A nanobody interface with the mitomycin resistance protein

A cysteine sits near the end of a helix in the mitomycin resistance protein, flanked by leucines and followed closely by a loop bearing a glycine and two valines. This protein is the target, and the binder is a nanobody with three binding loops, CDR1, CDR2 and CDR3. All structures and outcomes here come from computation, and none has been measured.

Target sequence: MHPSKVDRHHLLRLTDLPNVGPACEKDLRLIGIRVPAHLHGRDPYDMYAQLCLRTGVVHDHCVIDVFLSIVRFMQGETPRPWWEFSKERKAALAKDAPLTLR

Starting nanobody: QLQLVETGGGLVKPGGSLRLSCVVSGFTISEYVVAWVRQAPGKELEWVSSILAFLKYSYYEDSVKGRFTISTDNAKNTLYLQMSSLKPEDTAVYYCARGGKRGGPPPGGYDHWGQGTQVTVSS

This is the structural model for those sequences.
Amino acid sequence: MHPSKVDRHHLLRLTDLPNVGPACEKDLRLIGIRVPAHLHGRDPYDMYAQLCLRTGVVHDHCVIDVFLSIVRFMQGETPRPWWEFSKERKAALAKDAPLTLR
Amino acid sequence: QLQLVETGGGLVKPGGSLRLSCVVSGFTISEYVVAWVRQAPGKELEWVSSILAFLKYSYYEDSVKGRFTISTDNAKNTLYLQMSSLKPEDTAVYYCARGGKRGGPPPGGYDHWGQGTQVTVSS
């Protein structure tokens, strides 16, 4: 759903989340996320790694940006477009250590 | 030519250790998901561990957690499996495999395989 249309009080399905369309919903279900509440306590970088490991494919890095946006939204942040997270993600990926950012 | 070559298998006593290596040529290991998969005699292929090499994230089948460690040396284009506290049930042919472009769970989601290396855990 476009971030500007997201209603925090009506989160019934995954596509009610910011930046989540049918393709992203499918990816979230593959990694065991079936409803918005399943995002609590999840790490976006771990979610991306699980998606890659379960599918056997290295996905586009913008998928990390979408996962950042929905995890932060579920933590109480305002819904934002996924591309606003790209700078943060690129900085995090420039490090040599395993990612545990929250 | 794409090649994955496993080495390091052998006969070991229960409680022992082995280190498997998979030398990769024809592709860059950090661009793919890579995995260890094993097959015991008369059994189906069993996924053991996978690694997303560029993030260094790894995942393990429950029965090997805490005993096995998957790793990569990206400069040598090599995948490793350090096996410790080996049990007779770990006896199998161990394969390294590359994740495919289509995706999917092991083994169907993997498009290139090595020849395998035999690991035998026996008194």
């Amino acid at each position: 759903m476009h971030p500007s249309k997201v209603d925090r009080h009506h989160l019934l399905r995954l596509t009610d989340l910011p930046n989540v369309g049918p393709a992203c919903e499918k990816d979230l279900r593959l990694i065991g996320i079936r409803v918005p509440a399943h995002l609590h306590g999840r790490d976006p970088y771990d979610m991306y790694a699980q998606l890659c490991l379960r599918t056997g494919v290295v996905h586009d890095h913008c998928v990390i940006d979408v996962f950042l946006s929905i995890v932060r939204f579920m933590q109480g942040e305002t819904p934002r477009p996924w591309w606003e997270f790209s700078k943060e993600r690129k900085a995090a990926l420039a490090k040599d250590a395993p990612l545990t950012l929250r | 030519q794409l090649q994955l070559v496993e080495t390091g298998g052998g006969l070991v006593k229960p409680g022992g250790s082995l280190r498997l290596s998979c030398v990769v040529s024809g592709f860059t290991i950090s661009e793919y998901v890579v995995a260890w998969v094993r097959q015991a005699p008369g059994k189906e292929l069993e996924w053991v561990s996978s690694i997303l090499a560029f993030l260094k994230y790894s995942y393990y089948e429950d029965s090997v957690k805490g005993r096995f460690t998957i790793s990569t040396d990206n400069a040598k284009n090599t995948l490793y499996l350090q096996m410790s506290s080996l049990k007779p049930e770990d006896t199998a042919v161990y394969y390294c495999a590359r994740g495919g472009k289509r995706g999917g769970p092991p083994p169907g989601g993997y498009d290139h395989w090595g020849q395998g290396t035999q690991v035998t855990v026996s008194s």

Numbering runs sequentially along each chain and follows no antibody scheme. Residues belong to the binder unless assigned to the target. Each mutant is made from, and compared with, the best design so far, called the baseline.

(1) The first mutant changes Y to N at position 32 and V to I at position 33 in CDR1, and Y to R at position 57 in CDR2. It ranks better and becomes the baseline. Whereas the starting design cannot be placed reliably, I33 now rests against target C52, G56, V57 and V58, and R57 forms a salt bridge with target D43. N32 only grazes target V58. Nonpolar packing and charge pairing plausibly both help, but their shares cannot be separated.

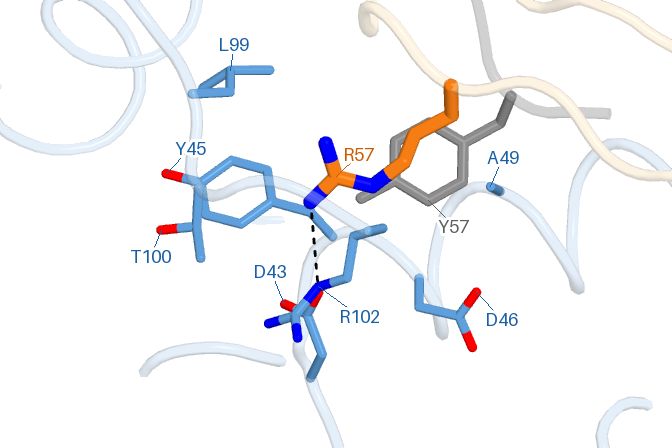
Y to R at position 57, with the old side chain gray, the new one orange, and target residues including D43, Y45 and D46 blue. In every panel, a dashed line is a polar contact in that particular model; only those that persist from model to model count as bonds in the text.

(2) With N to A at position 32, K to M at position 56 and R to V at position 57, predicted affinity is far lower. No dependable pose remains. N32 and K56 make only light contacts in the baseline, so the likeliest cause is that valine, short and uncharged, cannot pair with target D43.

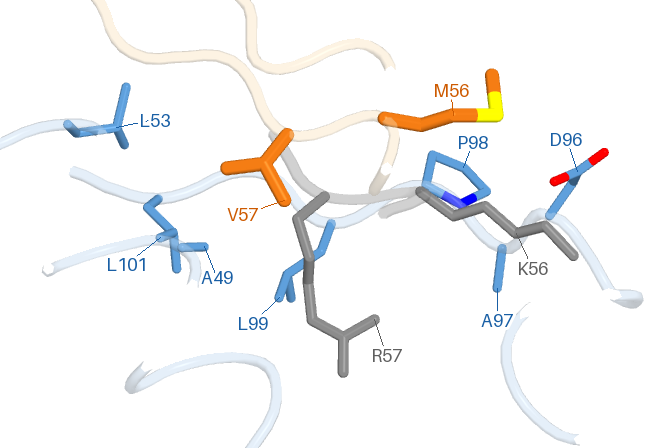
R to V at position 57 and K to M at position 56, with target A49, L53, A97 and L99.

(3) Combining R to E at position 57 with G to M at position 100 and R to N at position 102, both in CDR3, gives a mutant that ranks worse. E57 trades the salt bridge for hydrogen bonds to target L99 and T100. M100 loses glycine's backbone hydrogen bond to target G56, while N102 gains one to target T55. An acid probably suits the neighbourhood of target D43 poorly, although packing also rearranges elsewhere.

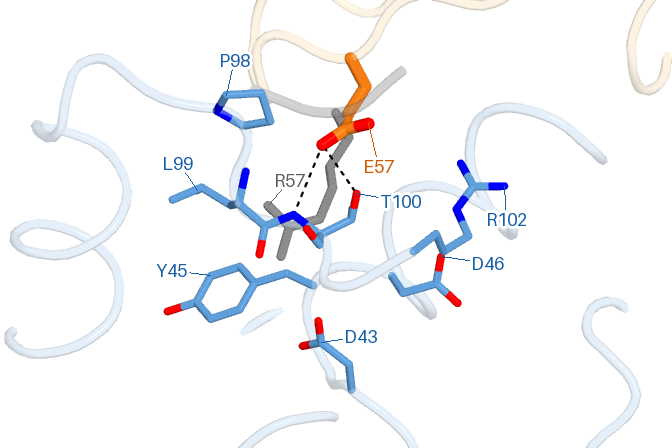
R to E at position 57, with target D43, D46, L99 and T100.

(4) After R to Y at position 102 and P to D at position 105, the modelled interface improves, and both replacements are carried forward. Neither original residue holds a steady contact. Y102 now lies against target L53, while D105 stays free. An aromatic ring covering a leucine is a reasonable explanation, though removing proline may also let CDR3 adjust.

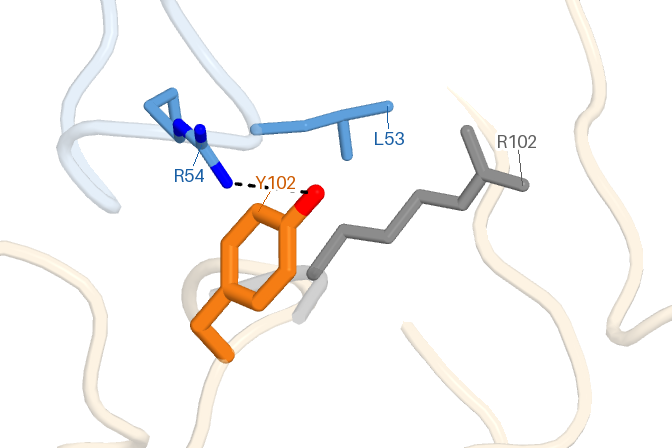
R to Y at position 102 beside target L53 and R54, with the old binder laid onto the new pose.

(5) Changing S to K at position 50 and S to Y at position 58, both in CDR2, makes the design rank far worse. S50 brushes target L53 in the baseline, but neither new side chain finds a steady partner. The pose shifts, and Y59 loses its hydrogen bond to target D46 and its packing on target A49. A long, charged lysine may be hard to accommodate at position 50, but it is not tested alone.

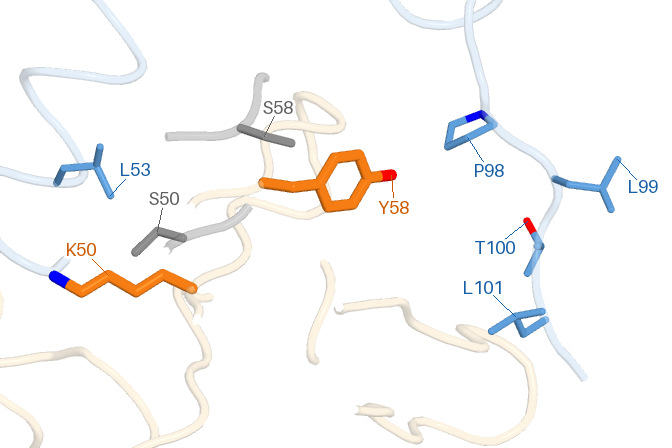
S to Y at position 58 and S to K at position 50, with target L53 and P98 through L101.

(6) A single CDR3 replacement, K to W at position 101, leaves predicted affinity about the same, and the baseline stands. K101 packs against target L53 and shares a backbone hydrogen bond with it, whereas W101 merely skims it. L52 also loses contact with target C52. These interactions appear dispensable here, or are offset in ways the contacts do not reveal.

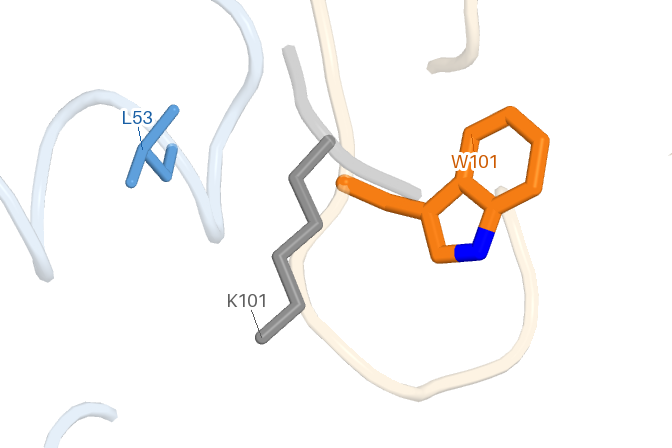
K to W at position 101, with target L53.

(7) Predicted affinity is higher with S to W at position 58 and G to N at position 109, and this mutant becomes the baseline. Where serine has no lasting contact, the broad indole of W58 reaches target R102, at the end of the chain. L55 also gains packing against target Y45. Position 109 in CDR3 has no steady partner before or after, making tryptophan the likelier, though unproven, contributor.

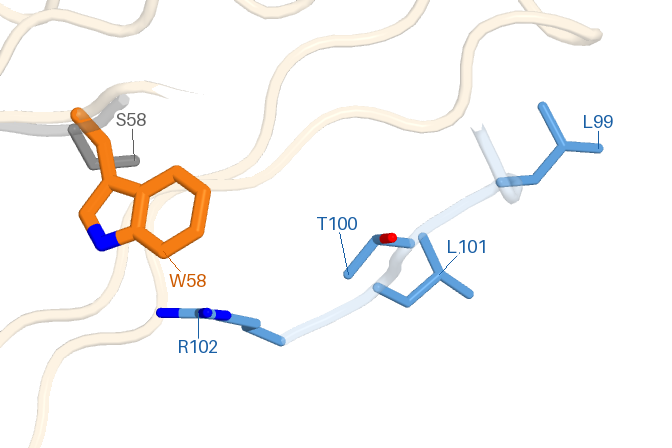
S to W at position 58, with target L99 through R102.

(8) This mutant carries N to G at position 32, L to Y at position 52 and G to D at position 108. The modelled interface deteriorates sharply, leaving no reliable placement. In the baseline, L52 of CDR2 fits against target A49, C52 and L53, a nonpolar helix face where a larger, hydroxyl-bearing ring may not fit. Adding a glycine to CDR1 and removing one from CDR3 could also disturb those loops.

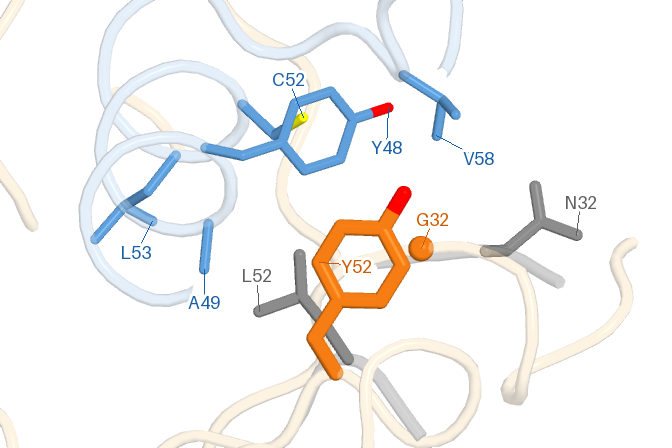
L to Y at position 52 and N to G at position 32, with target A49, C52, L53 and V58.

(9) Pairing S to N at position 30 with K to W at position 101 lowers predicted affinity. Position 30 in CDR1 has no steady contact in either form. W101 exchanges lysine's glancing contacts with target T55, G56 and V57 for a backbone hydrogen bond to target L53. The contacts do not explain the decline, and because the baseline has changed since mutant 6, N30 cannot simply be blamed.

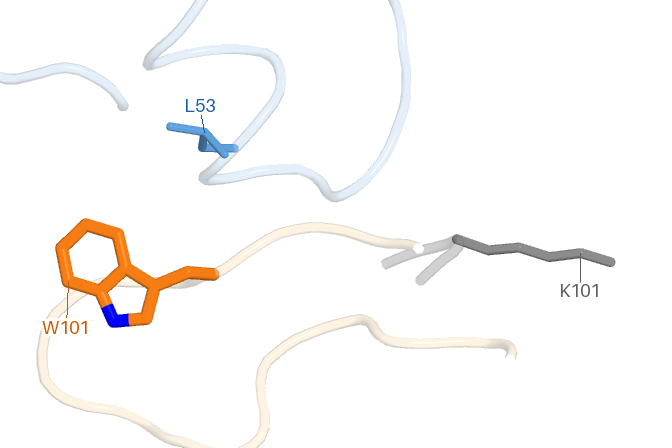
K to W at position 101 near target L53, with the old binder laid onto the new pose.

(10) With L to F at position 55 and K to R at position 56, the design ranks far worse. Its pose becomes uncertain. In the baseline, L55 of CDR2 nestles among target Y45, Y48, A49 and L93, and K56 donates a hydrogen bond to the backbone of target A92. A rigid phenyl ring may overfill that pocket, or arginine may fail to reproduce lysine's geometry.

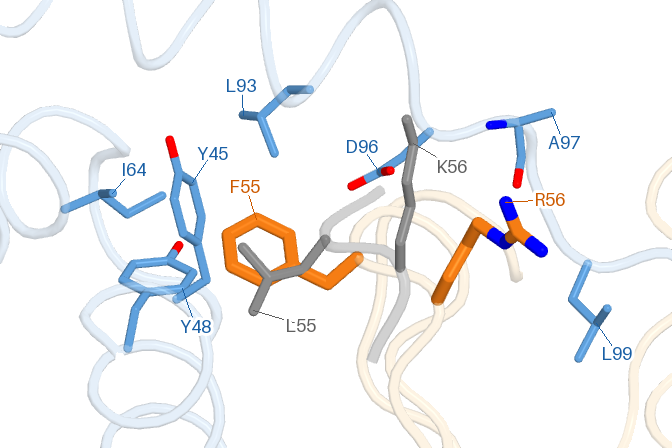
L to F at position 55 and K to R at position 56, with target Y45, Y48, I64 and L93.

(11) The replacements N to W at position 32 and Y to F at position 102 give lower predicted affinity. W32, like asparagine, only grazes target V58. Y102 by now just brushes target T55, whereas F102 lies against target H59 and makes a backbone hydrogen bond with target V58. These added contacts do not account for the result, though a largely unburied tryptophan might carry a cost.

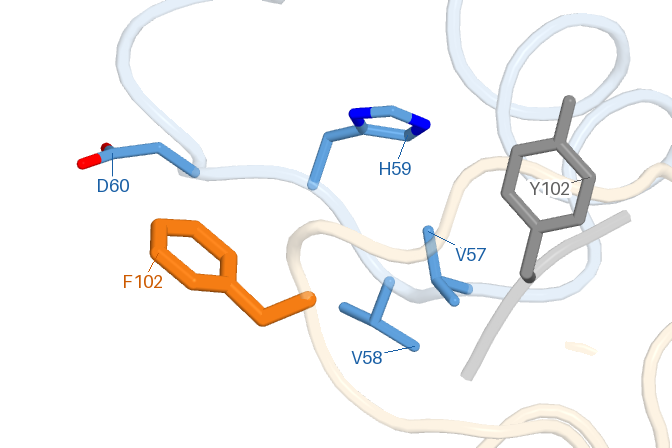
Y to F at position 102 near target V57 through D60, with the old binder laid onto the new pose.

(12) The modelled interface deteriorates greatly with F to I at position 54 and R to K at position 57. The F54 ring in CDR2 spans target Y48, V58 and H61, but the smaller isoleucine misses that tyrosine. K57 loses the salt bridge to target D43, and neighbouring leucines give up some packing. Both replacements preserve general chemical character, which suggests that shape and reach matter here.

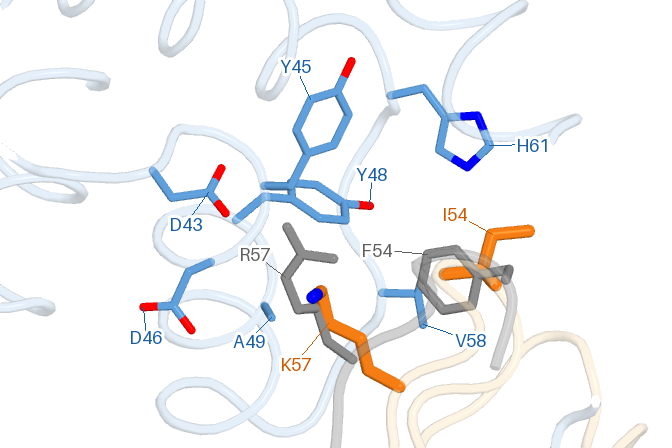
F to I at position 54 and R to K at position 57, with target D43, Y48, V58 and H61.

(13) A mutant with I to V at position 33 and K to E at position 101 ranks far worse. Valine, one carbon smaller, touches target L53 but no longer target V58. E101 gains a backbone hydrogen bond to target L53, while L55 loses target Y45 and K56 loses its bond to target A92. Poorer filling at position 33, the charge reversal, or both may be responsible.

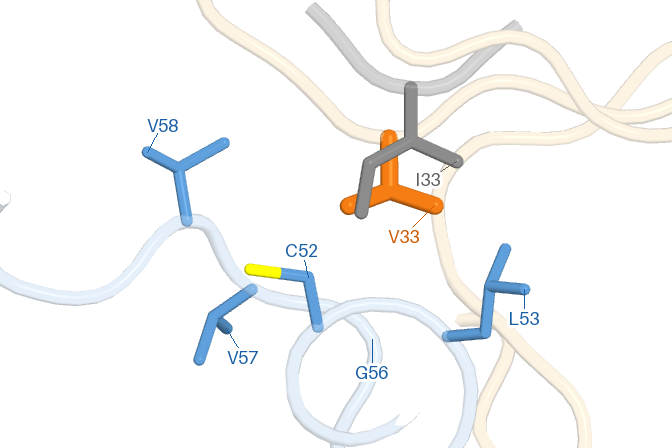
I to V at position 33, with target C52, L53, G56, V57 and V58.

(14) Predicted affinity is much lower after L to T at position 55 and G to D at position 103. The binder has no convincing pose. Threonine is shorter and more polar than leucine and probably fills the pocket by target Y45 and Y48 poorly. Aspartate also adds bulk and charge to CDR3 where G103 skims target R54 and T55.

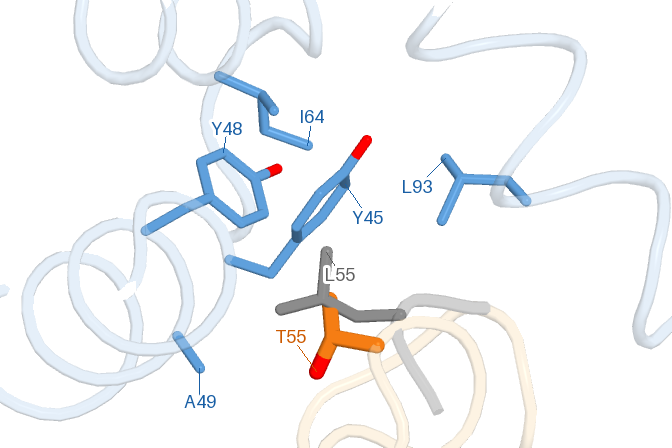
L to T at position 55, with target Y45, Y48, A49, I64 and L93.

(15) On its own, Y to I at position 110 in CDR3 ranks better and joins the baseline. Neither side chain contacts the target steadily, but K56 gains a hydrogen bond to the backbone of target A94. The benefit belongs to this replacement and is presumably indirect, perhaps arising from how the loops settle.

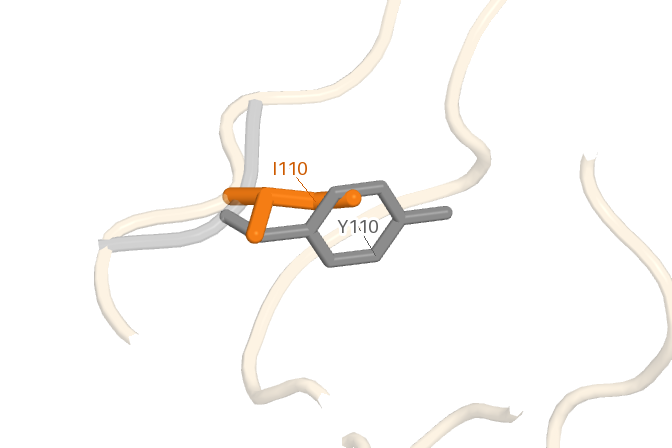
Y to I at position 110, with no target residue close enough to be drawn.

(16) With W to L at position 58, Y to W at position 59 and P to D at position 107, the modelled interface deteriorates severely. No trustworthy pose survives. In the baseline, W58 lies on target L101 and hydrogen-bonds to the backbone of target R102, while Y59 bonds to target D46 and covers target A49 and L53. Leucine lacks the indole's breadth and donor group, and tryptophan lacks tyrosine's hydroxyl. Either loss could matter, as could removing the proline near target R54.

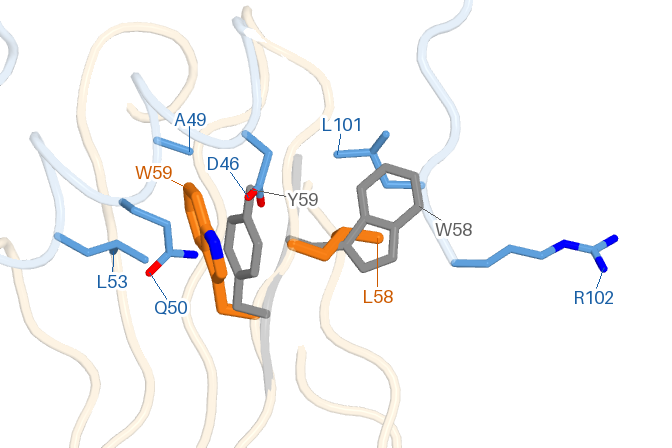
Y to W at position 59 and W to L at position 58, laid onto the earlier design's pose, with target D46, A49, L53, L101 and R102.

(17) Changing R to K at position 57 and G to L at position 108 gives far lower predicted affinity. This time lysine keeps the salt bridge to target D43. However, L108 loses glycine's light contacts, and L52, F54 and L55 separate from target C52, H61 and L93, respectively. The charge pair alone is evidently insufficient, and either replacement could be loosening the packing.

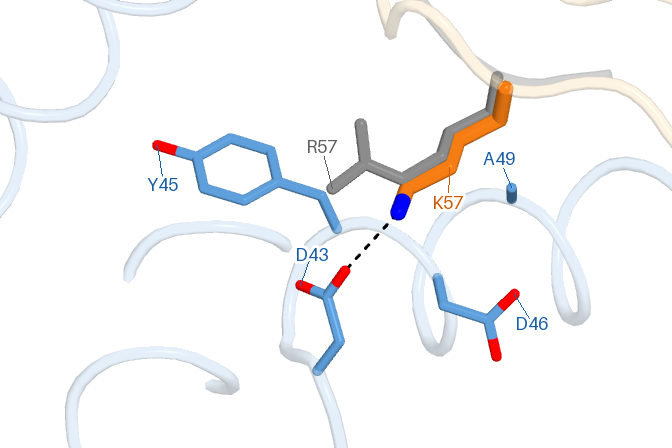
R to K at position 57, with target D43, Y45, D46 and A49.

(18) The mutant with D to E at position 105 and N to T at position 109 ranks worse. Either acid at position 105 hydrogen-bonds through its backbone to target R54, and position 109 still brushes target T55 and G56. Local contacts offer no explanation, although L52 loses its packing on target C52.

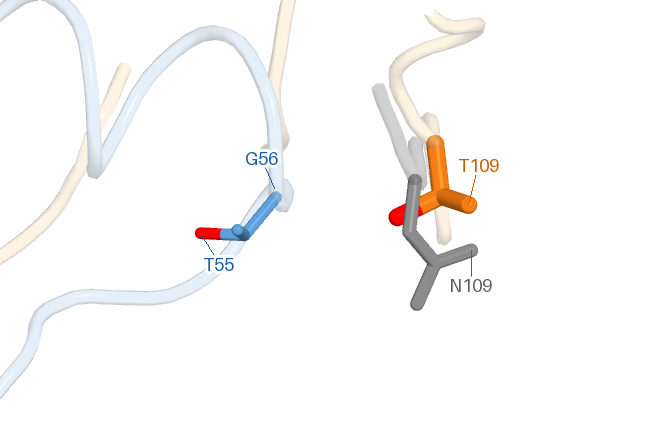
N to T at position 109, with target T55 and G56.

The best design is mutant 15, which ranks far better than the start and has a confidently predicted interface. It accumulates N32, I33, R57, W58, Y102, D105, N109 and I110.

Final nanobody: QLQLVETGGGLVKPGGSLRLSCVVSGFTISENIVAWVRQAPGKELEWVSSILAFLKRWYYEDSVKGRFTISTDNAKNTLYLQMSSLKPEDTAVYYCARGGKYGGDPPGNIDHWGQGTQVTVSS

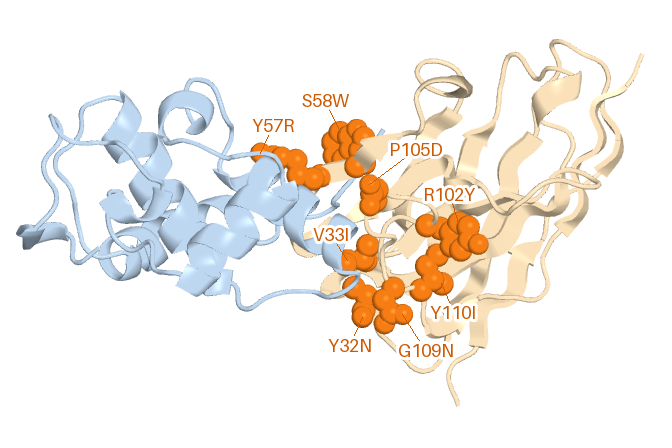
The final complex, with the target pale blue, the binder pale orange, and side chains that differ from the start as orange spheres.

Against this target, the predictions favor a closely fitted nonpolar centre supplied mostly by CDR2. Leucine at position 52 covers the helix around target C52, phenylalanine at 54 spans target Y48, V58 and H61, and leucine at 55 sits among target Y45, Y48 and L93. From CDR1, isoleucine at 33 covers the loop that follows the helix.

Around this centre, they favor lysine at 56 for the backbone of target A92 and A94, arginine at 57 for target D43, tryptophan at 58 for the target's tail, and tyrosine at 59 for target D46. CDR3 contributes mainly through backbone hydrogen bonds at positions 101 and 105, and isoleucine at 110 seems to help indirectly.

The predictions disfavor mutants that resize the central side chains, replace R57 even with lysine, or put larger residues in place of the CDR3 glycines at 100, 103 and 108. These cautions all come from combined replacements, so each remains an inference about the individual position.